Scientist: The target is the ASP external chaperone domain-containing protein from Pseudoalteromonas, and the binder is a 94-residue minibinder.

Target sequence: MKVLLIPALVFMAQATAEEILIAEPVQLSNHTFLSNGQSFAKVEGADLSPALYVGDQVAELNSHETYTLTGEIVAKLPTYVVAQKIADSLGLSLIYTREQRAIFKIDDQTMDLSLVLAQVQNLDSVISAQLGMKPDAIEAE

Starting binder sequence: SQEEIIRRLRARVMSGLSPRDRRYFRRRFREFLRRRRRRGQAAAASAAASSEELLEALEELKYDFYAELTFANNSEEKQRVIDEFLERLYELLQ

Modelled complex:
């Protein structure tokens, strides 16, 4: 197995079988969303829906780095707020909570994460919330 | 073993970092390992005494790191989150 990102001038003589994903332009949906001050778009643009689902691949528009949505909602809460009550009221699982932080997760993988995020963000008891996502890039460690 | 736990935790953390943040984390993690090794030369093998409590604390640390990293807006904030994570890890593994 070989993967190596080879620039166009990479010297065709180096066509040794190296393990790297061939770099292709990321095809992006026209629908964007904001996370932590950065703009993202779905990578698989054939789906014209603005909906976001667990497992969807998204790209940060500035860097073109890609991420996969995990189905988690990461929230900041006042310390007096009981995160479990939020989870119960919205039908989410509470994965983690400590101090001013909570992580919720959808139980139904068919839920639109953008709508779930909005429900969390619109609660008076929530300071802020973001979609959980995991970077797709893998590098030697 | 504690070494295996650390190895798995490193891998899990690295998978959640951008390439730039991985580079920073690797450097600081090597420093963490050196610091820990120096301490281990003075301490006998007593690391397994409360492994259930340790595993619970490591799980909480992992989630707290993920949450703080998610809200970090720039490389300085992300580096600060990484530094705090490694310091808390060092304290947990005493």
């Amino acid at each position: 197995m070989k993967v190596l990102l080879i620039p166009a001038l990479v010297f065709m003589a180096q066509a040794t079988a190296e393990e790297i994903l061939i770099a292709e332009p990321v095809q992006l949906s026209n629908h964007t969303f904001l996370s932590n001050g950065q703009s993202f778009a779905k990578v698989e643009g054939a789906d014209l829906s603005p909906a976001l689902y667990v497992g969807d691949q998204v790209a940060e528009l500035n860097s073109h780095e890609t991420y996969t949505l995990t189905g988690e909602i990461v929230a900041k809460l006042p310390t007096y707020v009981v995160a479990q009550k939020i989870a119960d009221s919205l039908g989410l699982s509470l994965i983690y909570t400590r101090e001013q932080r909570a992580i919720f997760k959808i139980d139904d993988q068919t839920m639109d994460l953008s709508l779930v995020l909005a429900q969390v963000q619109n609660l008076d008891s929530v300071i802020s919330a973001q979609l959980g996502m995991k970077p797709d890039a893998i590098e030697a460690e | 073993s504690q070494e295996e736990i650390i190895r798995r935790l490193r891998a899990r953390v690295m998978s959640g970092l951008s390439p730039r943040d991985r580079r920073y984390f690797r450097r600081r993690f090597r420093e963490f390992l050196r610091r820990r090794r120096r301490r281990g030369q003075a301490a006998a093998a007593s690391a397994a005494a409360s492994s259930e409590e340790l595993l619970e604390a490591l799980e909480e640390l992992k989630y707290d790191f993920y949450a703080e990293l998610t809200f970090a807006n720039n490389s300085e904030e992300k580096q600060r989150v990484i530094d705090e994570f490694l310091e808390r890890l060092y304290e947990l593994l005493q």

Every structure and ranking discussed here is computed by a structure prediction model, and none has been tested in the laboratory.

Scientist: The first substitution is F71S, near the end of the binder's helix 3. How does this mutant compare with the template, meaning the best design so far?

Colleague: It ranks about level, so the starting design remains the template. Phe71 lies across a broad patch of the target: Val74, Ala75, Lys76, Ser128, Ala129 and Gln130. Ser71 gives up that packing and keeps one hydrogen bond, to the target's Gln130. Nearby, the binder's Glu60 and Tyr63 also lose some packing, on Tyr96 and Ile103. The new polar contact may offset part of the loss, but the contacts don't fully explain a tie.

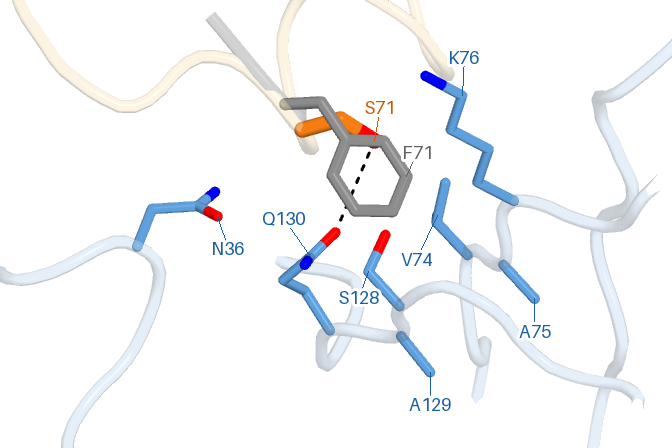
Close-up of F71S, with the old side chain in gray, the new one in orange and target residues, including Val74, Lys76 and Gln130, in blue. Dashes in these pictures mark polar contacts in a single prediction; the text follows the consensus of the predictions, so the two can differ.

Scientist: Next is E68Q, also on helix 3. It swaps a charged side chain for a neutral one of nearly the same size. What happens?

Colleague: There is no real change in rank, and the template stays as it is. Glu68 rests against the target's Arg101 and forms a salt bridge with it. Gln68 still rests there, but without the salt bridge. Elsewhere, the binder's Tyr66 gains a hydrogen bond to the backbone of the target's Met133. The similar size of glutamine, together with that extra bond, may be enough to balance the lost charge pairing.

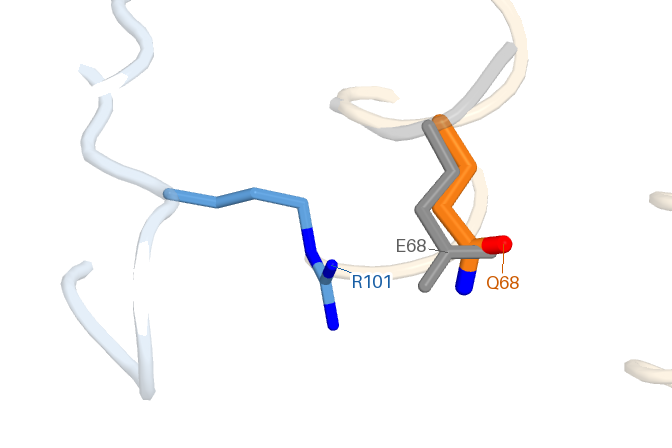
Close-up of E68Q beside the target's Arg101.

Scientist: Then a double mutant, L17Y + T70F, puts an aromatic ring in a loop and another on helix 3. Does the added bulk help?

Colleague: No, this mutant ranks worse, and the template is kept. Leu17 only grazes the target's Pro135, so it has little to lose. Thr70 does more: its backbone hydrogen-bonds to the target's Asn36, while its small side chain packs on Val74 and Gln130. In the mutant, the model places neither new side chain with confidence. Phenylalanine may be too large for the space at 70, but the two substitutions come together, so the fault can't be assigned.

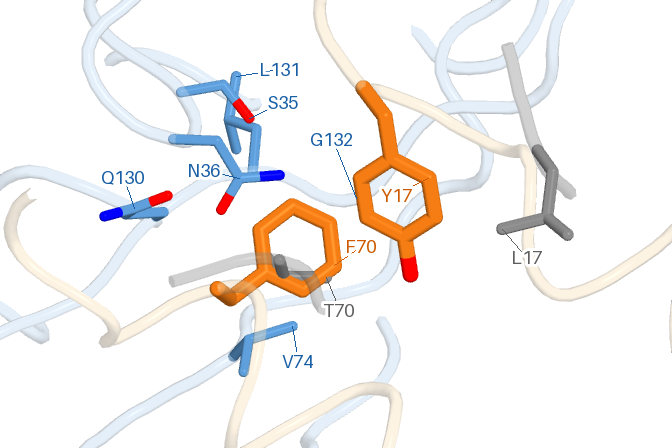
Close-up of L17Y + T70F, with target residues including Asn36, Val74 and Gln130.

Scientist: Back to position 71, this time with F71L. Leucine is still greasy, but smaller than phenylalanine and without the ring. Which way does it go?

Colleague: It comes out far ahead in the prediction, and Leu71 goes into the template. The new side chain keeps its packing on the target's Val74, Ala75, Lys76 and Ala129, and lets go of Ser128 and Gln130. The binder's Ala67 also gains a contact with Ile103, while Glu60 loses its packing on Tyr96. Leucine is probably a better size for this patch, staying on its mostly nonpolar part. Serine, by contrast, gives up the greasy contact altogether.

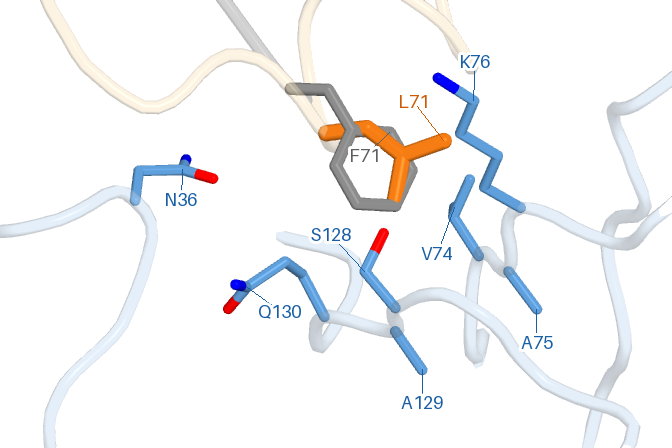
Close-up of F71L, with target residues including Val74, Ala75, Lys76 and Ala129.

Scientist: With Leu71 in place, E60R reverses the charge at the start of the helix 3 contacts. How does the mutant fare?

Colleague: It is neither a better nor a poorer predicted binder, so Glu60 stays in the template. Glu60 has two links to the target: a backbone hydrogen bond to Tyr96 and a side-chain salt bridge with Arg98. Arg60 can't make that salt bridge, since both side chains are positive, but the backbone bond survives. That surviving bond may be what counts most here.

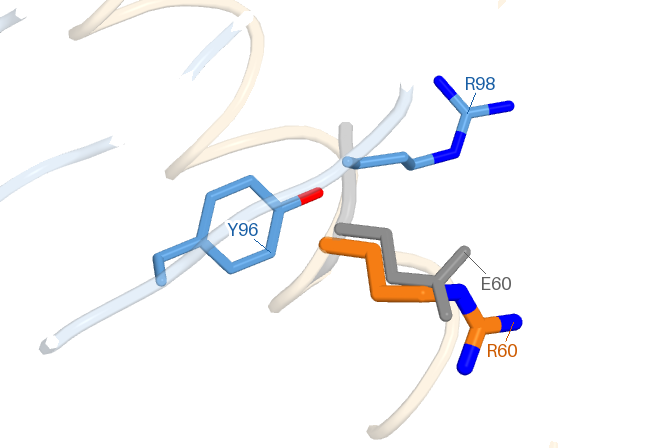
Close-up of E60R near the target's Tyr96 and Arg98.

Scientist: The next mutant also changes position 60, pairing E60S with R26H on helix 2. Does the smaller, neutral side chain matter?

Colleague: Not visibly; the pair ranks on a par with the template, which is unchanged. Ser60 loses the salt bridge with the target's Arg98 and, like Arg60, keeps the backbone bond to Tyr96. Arg26 only grazes the target's Glu139, and His26 has no steady contact at all. The binder's Arg22 also loses a hydrogen bond to the backbone of Ala137. None of these losses shows up in the ranking, which suggests that each counts for little, although a joint test can't prove it.

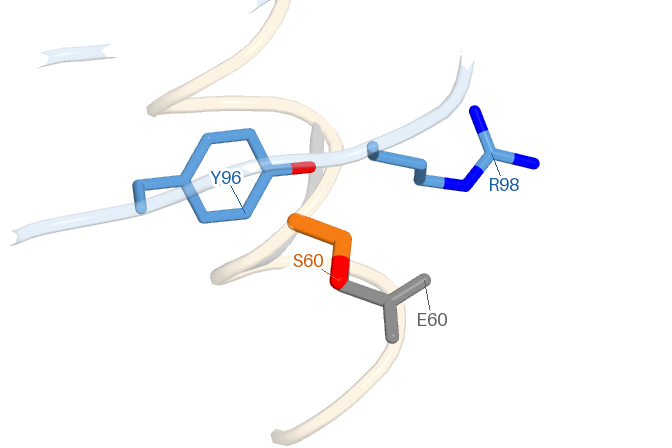
Close-up of E60S near the target's Tyr96 and Arg98.

Scientist: Now R22E + L71G. One reverses a charge on helix 2, and the other removes the side chain at 71. What is the result?

Colleague: The modelled interaction gets much weaker, and the template stands. Arg22 starts with a side-chain hydrogen bond to the backbone of the target's Ala137, and Leu71 with its packing on Val74, Ala75, Lys76 and Ala129. Neither replacement is placed confidently. Glycine has no side chain to cover the greasy patch and tends to loosen a helix, so it is a likely contributor. R22E may share the blame, as the two aren't tested apart.

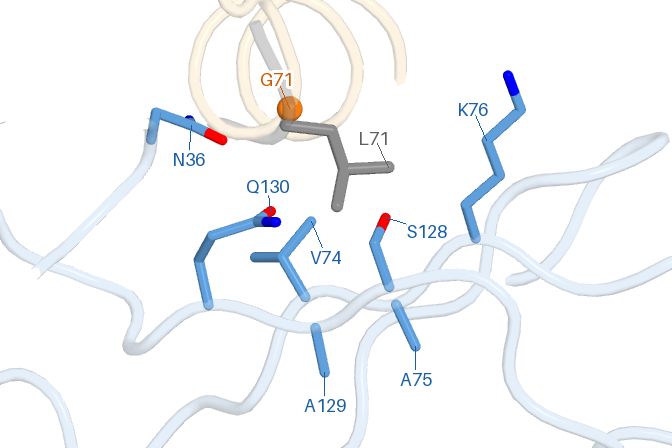
Close-up of L71G, with target residues including Val74, Ala75, Lys76 and Ala129.

Scientist: Position 68 returns in R26Y + E68R. What does a positive charge do there?

Colleague: This mutant is expected to be a weaker binder, and Glu68 is retained. Arg68 still touches the target's Arg101, but now like charge faces like, where Glu68 had a salt bridge. The damage spreads along the binder's helix 3: Glu60 loses its backbone bond to Tyr96, Asp64 its salt bridge with Arg98, and Tyr66 its packing on Val74. Repulsion at Arg101 is a plausible cause. Tyr26 makes no steady contact, though its share in the result isn't isolated.

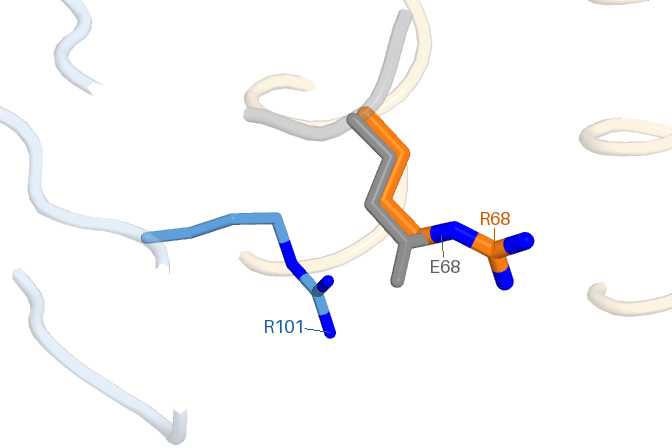
Close-up of E68R beside the target's Arg101.

Scientist: On helix 2, P19E replaces a rigid, nonpolar residue with an acidic one. Where does that leave the mutant?

Colleague: Roughly where it began, so Pro19 stays in the template. Pro19 packs on the target's Glu65. Glu19 instead makes a backbone hydrogen bond to Glu65, but brings a second negative charge close to it. The binder's Arg22 also loses its bond to the backbone of Ala137. The gain in hydrogen bonding and the clash of charges may roughly cancel.

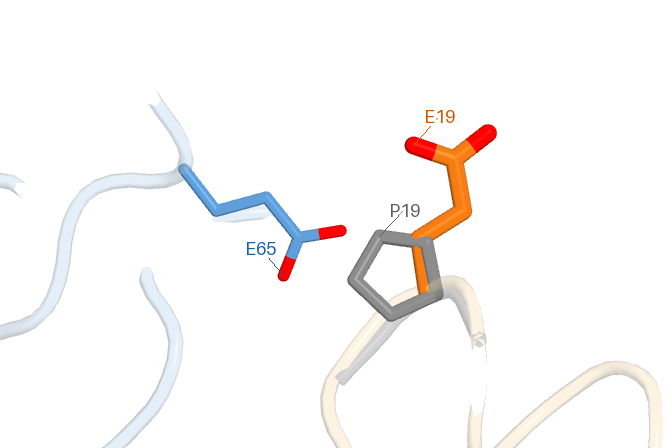
Close-up of P19E beside the target's Glu65.

Scientist: Another try at 68 is E68H, with no partner this time. Can histidine replace glutamate?

Colleague: Not well: it ranks worse, and the template keeps Glu68. His68 does stay against the target's Arg101 and forms a hydrogen bond to it in place of the salt bridge. However, the binder's Asp64 loses both its hydrogen bond to Tyr96 and its salt bridge with Arg98. That knock-on loss is the likelier reason, because E68Q also gives up the salt bridge at 68, leaves Asp64's contacts alone and holds level.

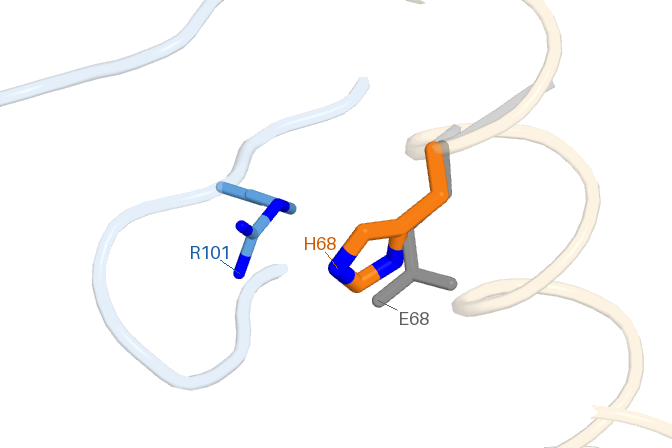
Close-up of E68H beside the target's Arg101.

Scientist: P19R + N73R adds two positive charges, one on helix 2 and one in the loop after helix 3. Is that useful?

Colleague: Yes, the pair is a better predicted binder, and both substitutions enter the template. Arg19 trades proline's packing for a backbone hydrogen bond to the target's Glu65, the same bond Glu19 makes. Its charge is opposite to that of Glu65, which may help, although no salt bridge is seen. Asn73 grazes Asn36, Gly37 and Gln130, while Arg73 grazes only Asn36. The gain belongs to the pair, as neither is tried alone.

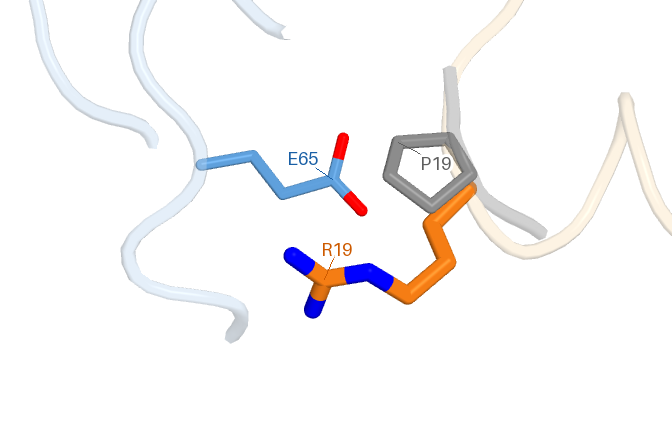
Close-up of P19R beside the target's Glu65.

Scientist: A43G is in a loop of the binder. What does it do?

Colleague: It ranks better, and Gly43 joins the template. Neither Ala43 nor Gly43 has a steady contact with the target, so the interface doesn't account for the gain. Glycine is more flexible than alanine, and perhaps the loop benefits from that, but this is only a guess.

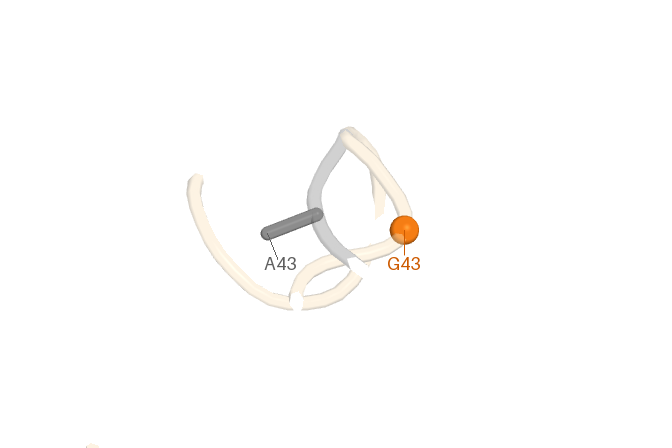
Close-up of A43G, with no target residue close enough to be drawn.

Scientist: Would a second glycine nearby, Q41G at the end of helix 2, do the same?

Colleague: It makes no clear difference, and Gln41 stays. Again, neither residue touches the target steadily. Whatever favors glycine at 43 doesn't seem to extend to 41, and the contacts offer no reason.

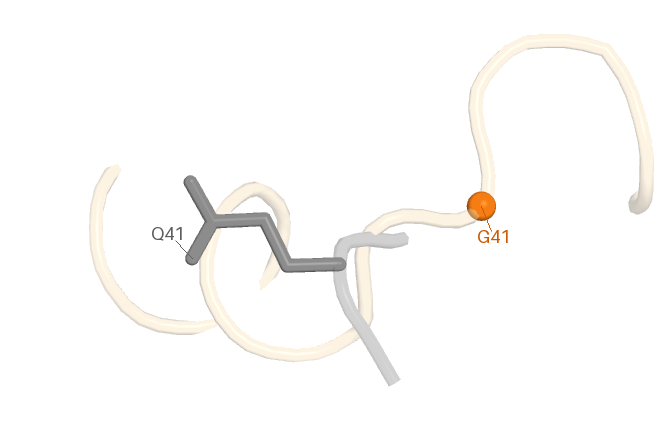
Close-up of Q41G, with the old binder laid onto the new pose and no target residue close enough to be drawn.

Scientist: L92I, on helix 4, exchanges one greasy side chain for another of equal size but different shape. Any effect?

Colleague: The ranking barely moves, and the template keeps Leu92. Position 92 has no steady contact with the target in either form. The binder's Arg22 regains a hydrogen bond to the backbone of Ala137, yet the mutant doesn't pull ahead, so that bond seems to add little.

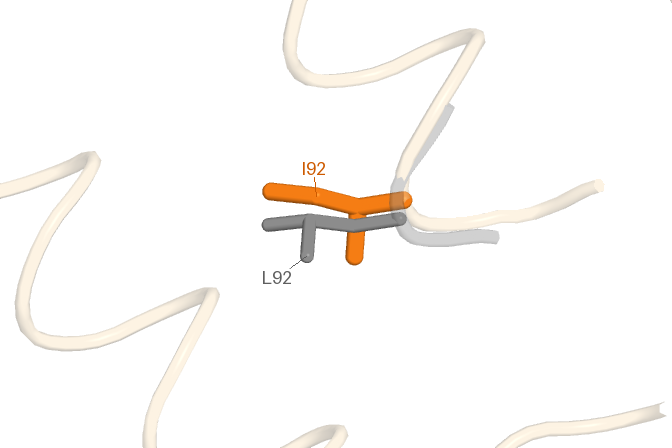
Close-up of L92I, with no target residue close enough to be drawn.

Scientist: R26K keeps the positive charge on helix 2. Does the kind of positive side chain matter?

Colleague: Apparently not; the two versions are even, and Arg26 remains. Arg26 only grazes the target's Glu141, and Lys26 does the same. With the charge kept and so little contact, a tie is unsurprising.

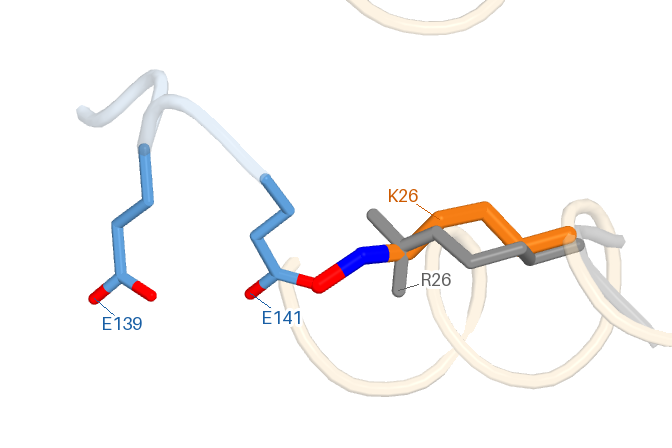
Close-up of R26K near the target's Glu139 and Glu141.

Scientist: And R22K, the same exchange at position 22?

Colleague: It also matches the template without passing it, so Arg22 is kept. Both side chains graze the target's Ala137 and Glu139. Arg19 gains packing on Glu65, with no visible benefit. As at 26, the like-for-like charge probably explains the tie.

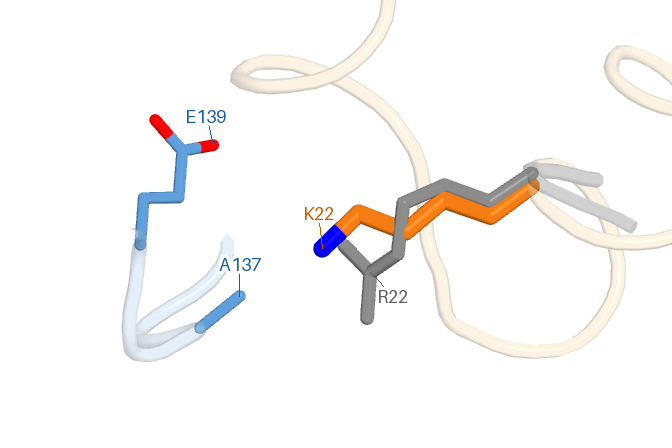
Close-up of R22K near the target's Ala137 and Glu139.

Scientist: Which design is the overall best, then?

Colleague: The template carrying F71L, P19R, N73R and A43G. It ranks far better than the starting design, and its predicted interface is confident.

Final binder sequence: SQEEIIRRLRARVMSGLSRRDRRYFRRRFREFLRRRRRRGQAGAASAAASSEELLEALEELKYDFYAELTLARNSEEKQRVIDEFLERLYELLQ

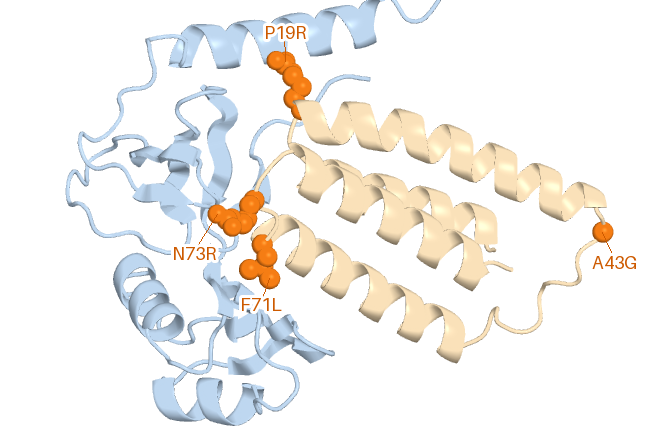
The whole final complex, with the target in pale blue, the binder in pale orange and the side chains that differ from the start as orange spheres.

Scientist: So what does this target want from a binder?

Colleague: The predictions favor a helix like helix 3, which carries most of the interface. At 71 they favor a mid-sized greasy side chain: leucine beats phenylalanine, serine only ties with phenylalanine, and glycine appears in a much weaker pair. At 68, beside the target's Arg101, glutamate is the safe choice. Glutamine holds level, histidine ranks worse, and arginine does too, though in a pair.

Asp64 is never changed, but it bridges Arg98 and Arg101 in the final model, and both single and paired mutants that disturb it fall behind. Tyr63 and Tyr66, also untested, supply aromatic packing around Tyr96, Ile103 and Val74. Thr70 is best left small, with the caution that phenylalanine is tried there only alongside L17Y.

Position 60 is tolerant, apparently because its backbone makes the lasting contact. At 19, near Glu65, arginine looks favorable and glutamate neutral, but arginine's gain is shared with N73R. Lysine and arginine are interchangeable at 22 and 26. Gly43 helps for reasons the interface doesn't show.

What to avoid, then, is positive charge facing Arg101, and probably bulk at 70 or an empty space at 71.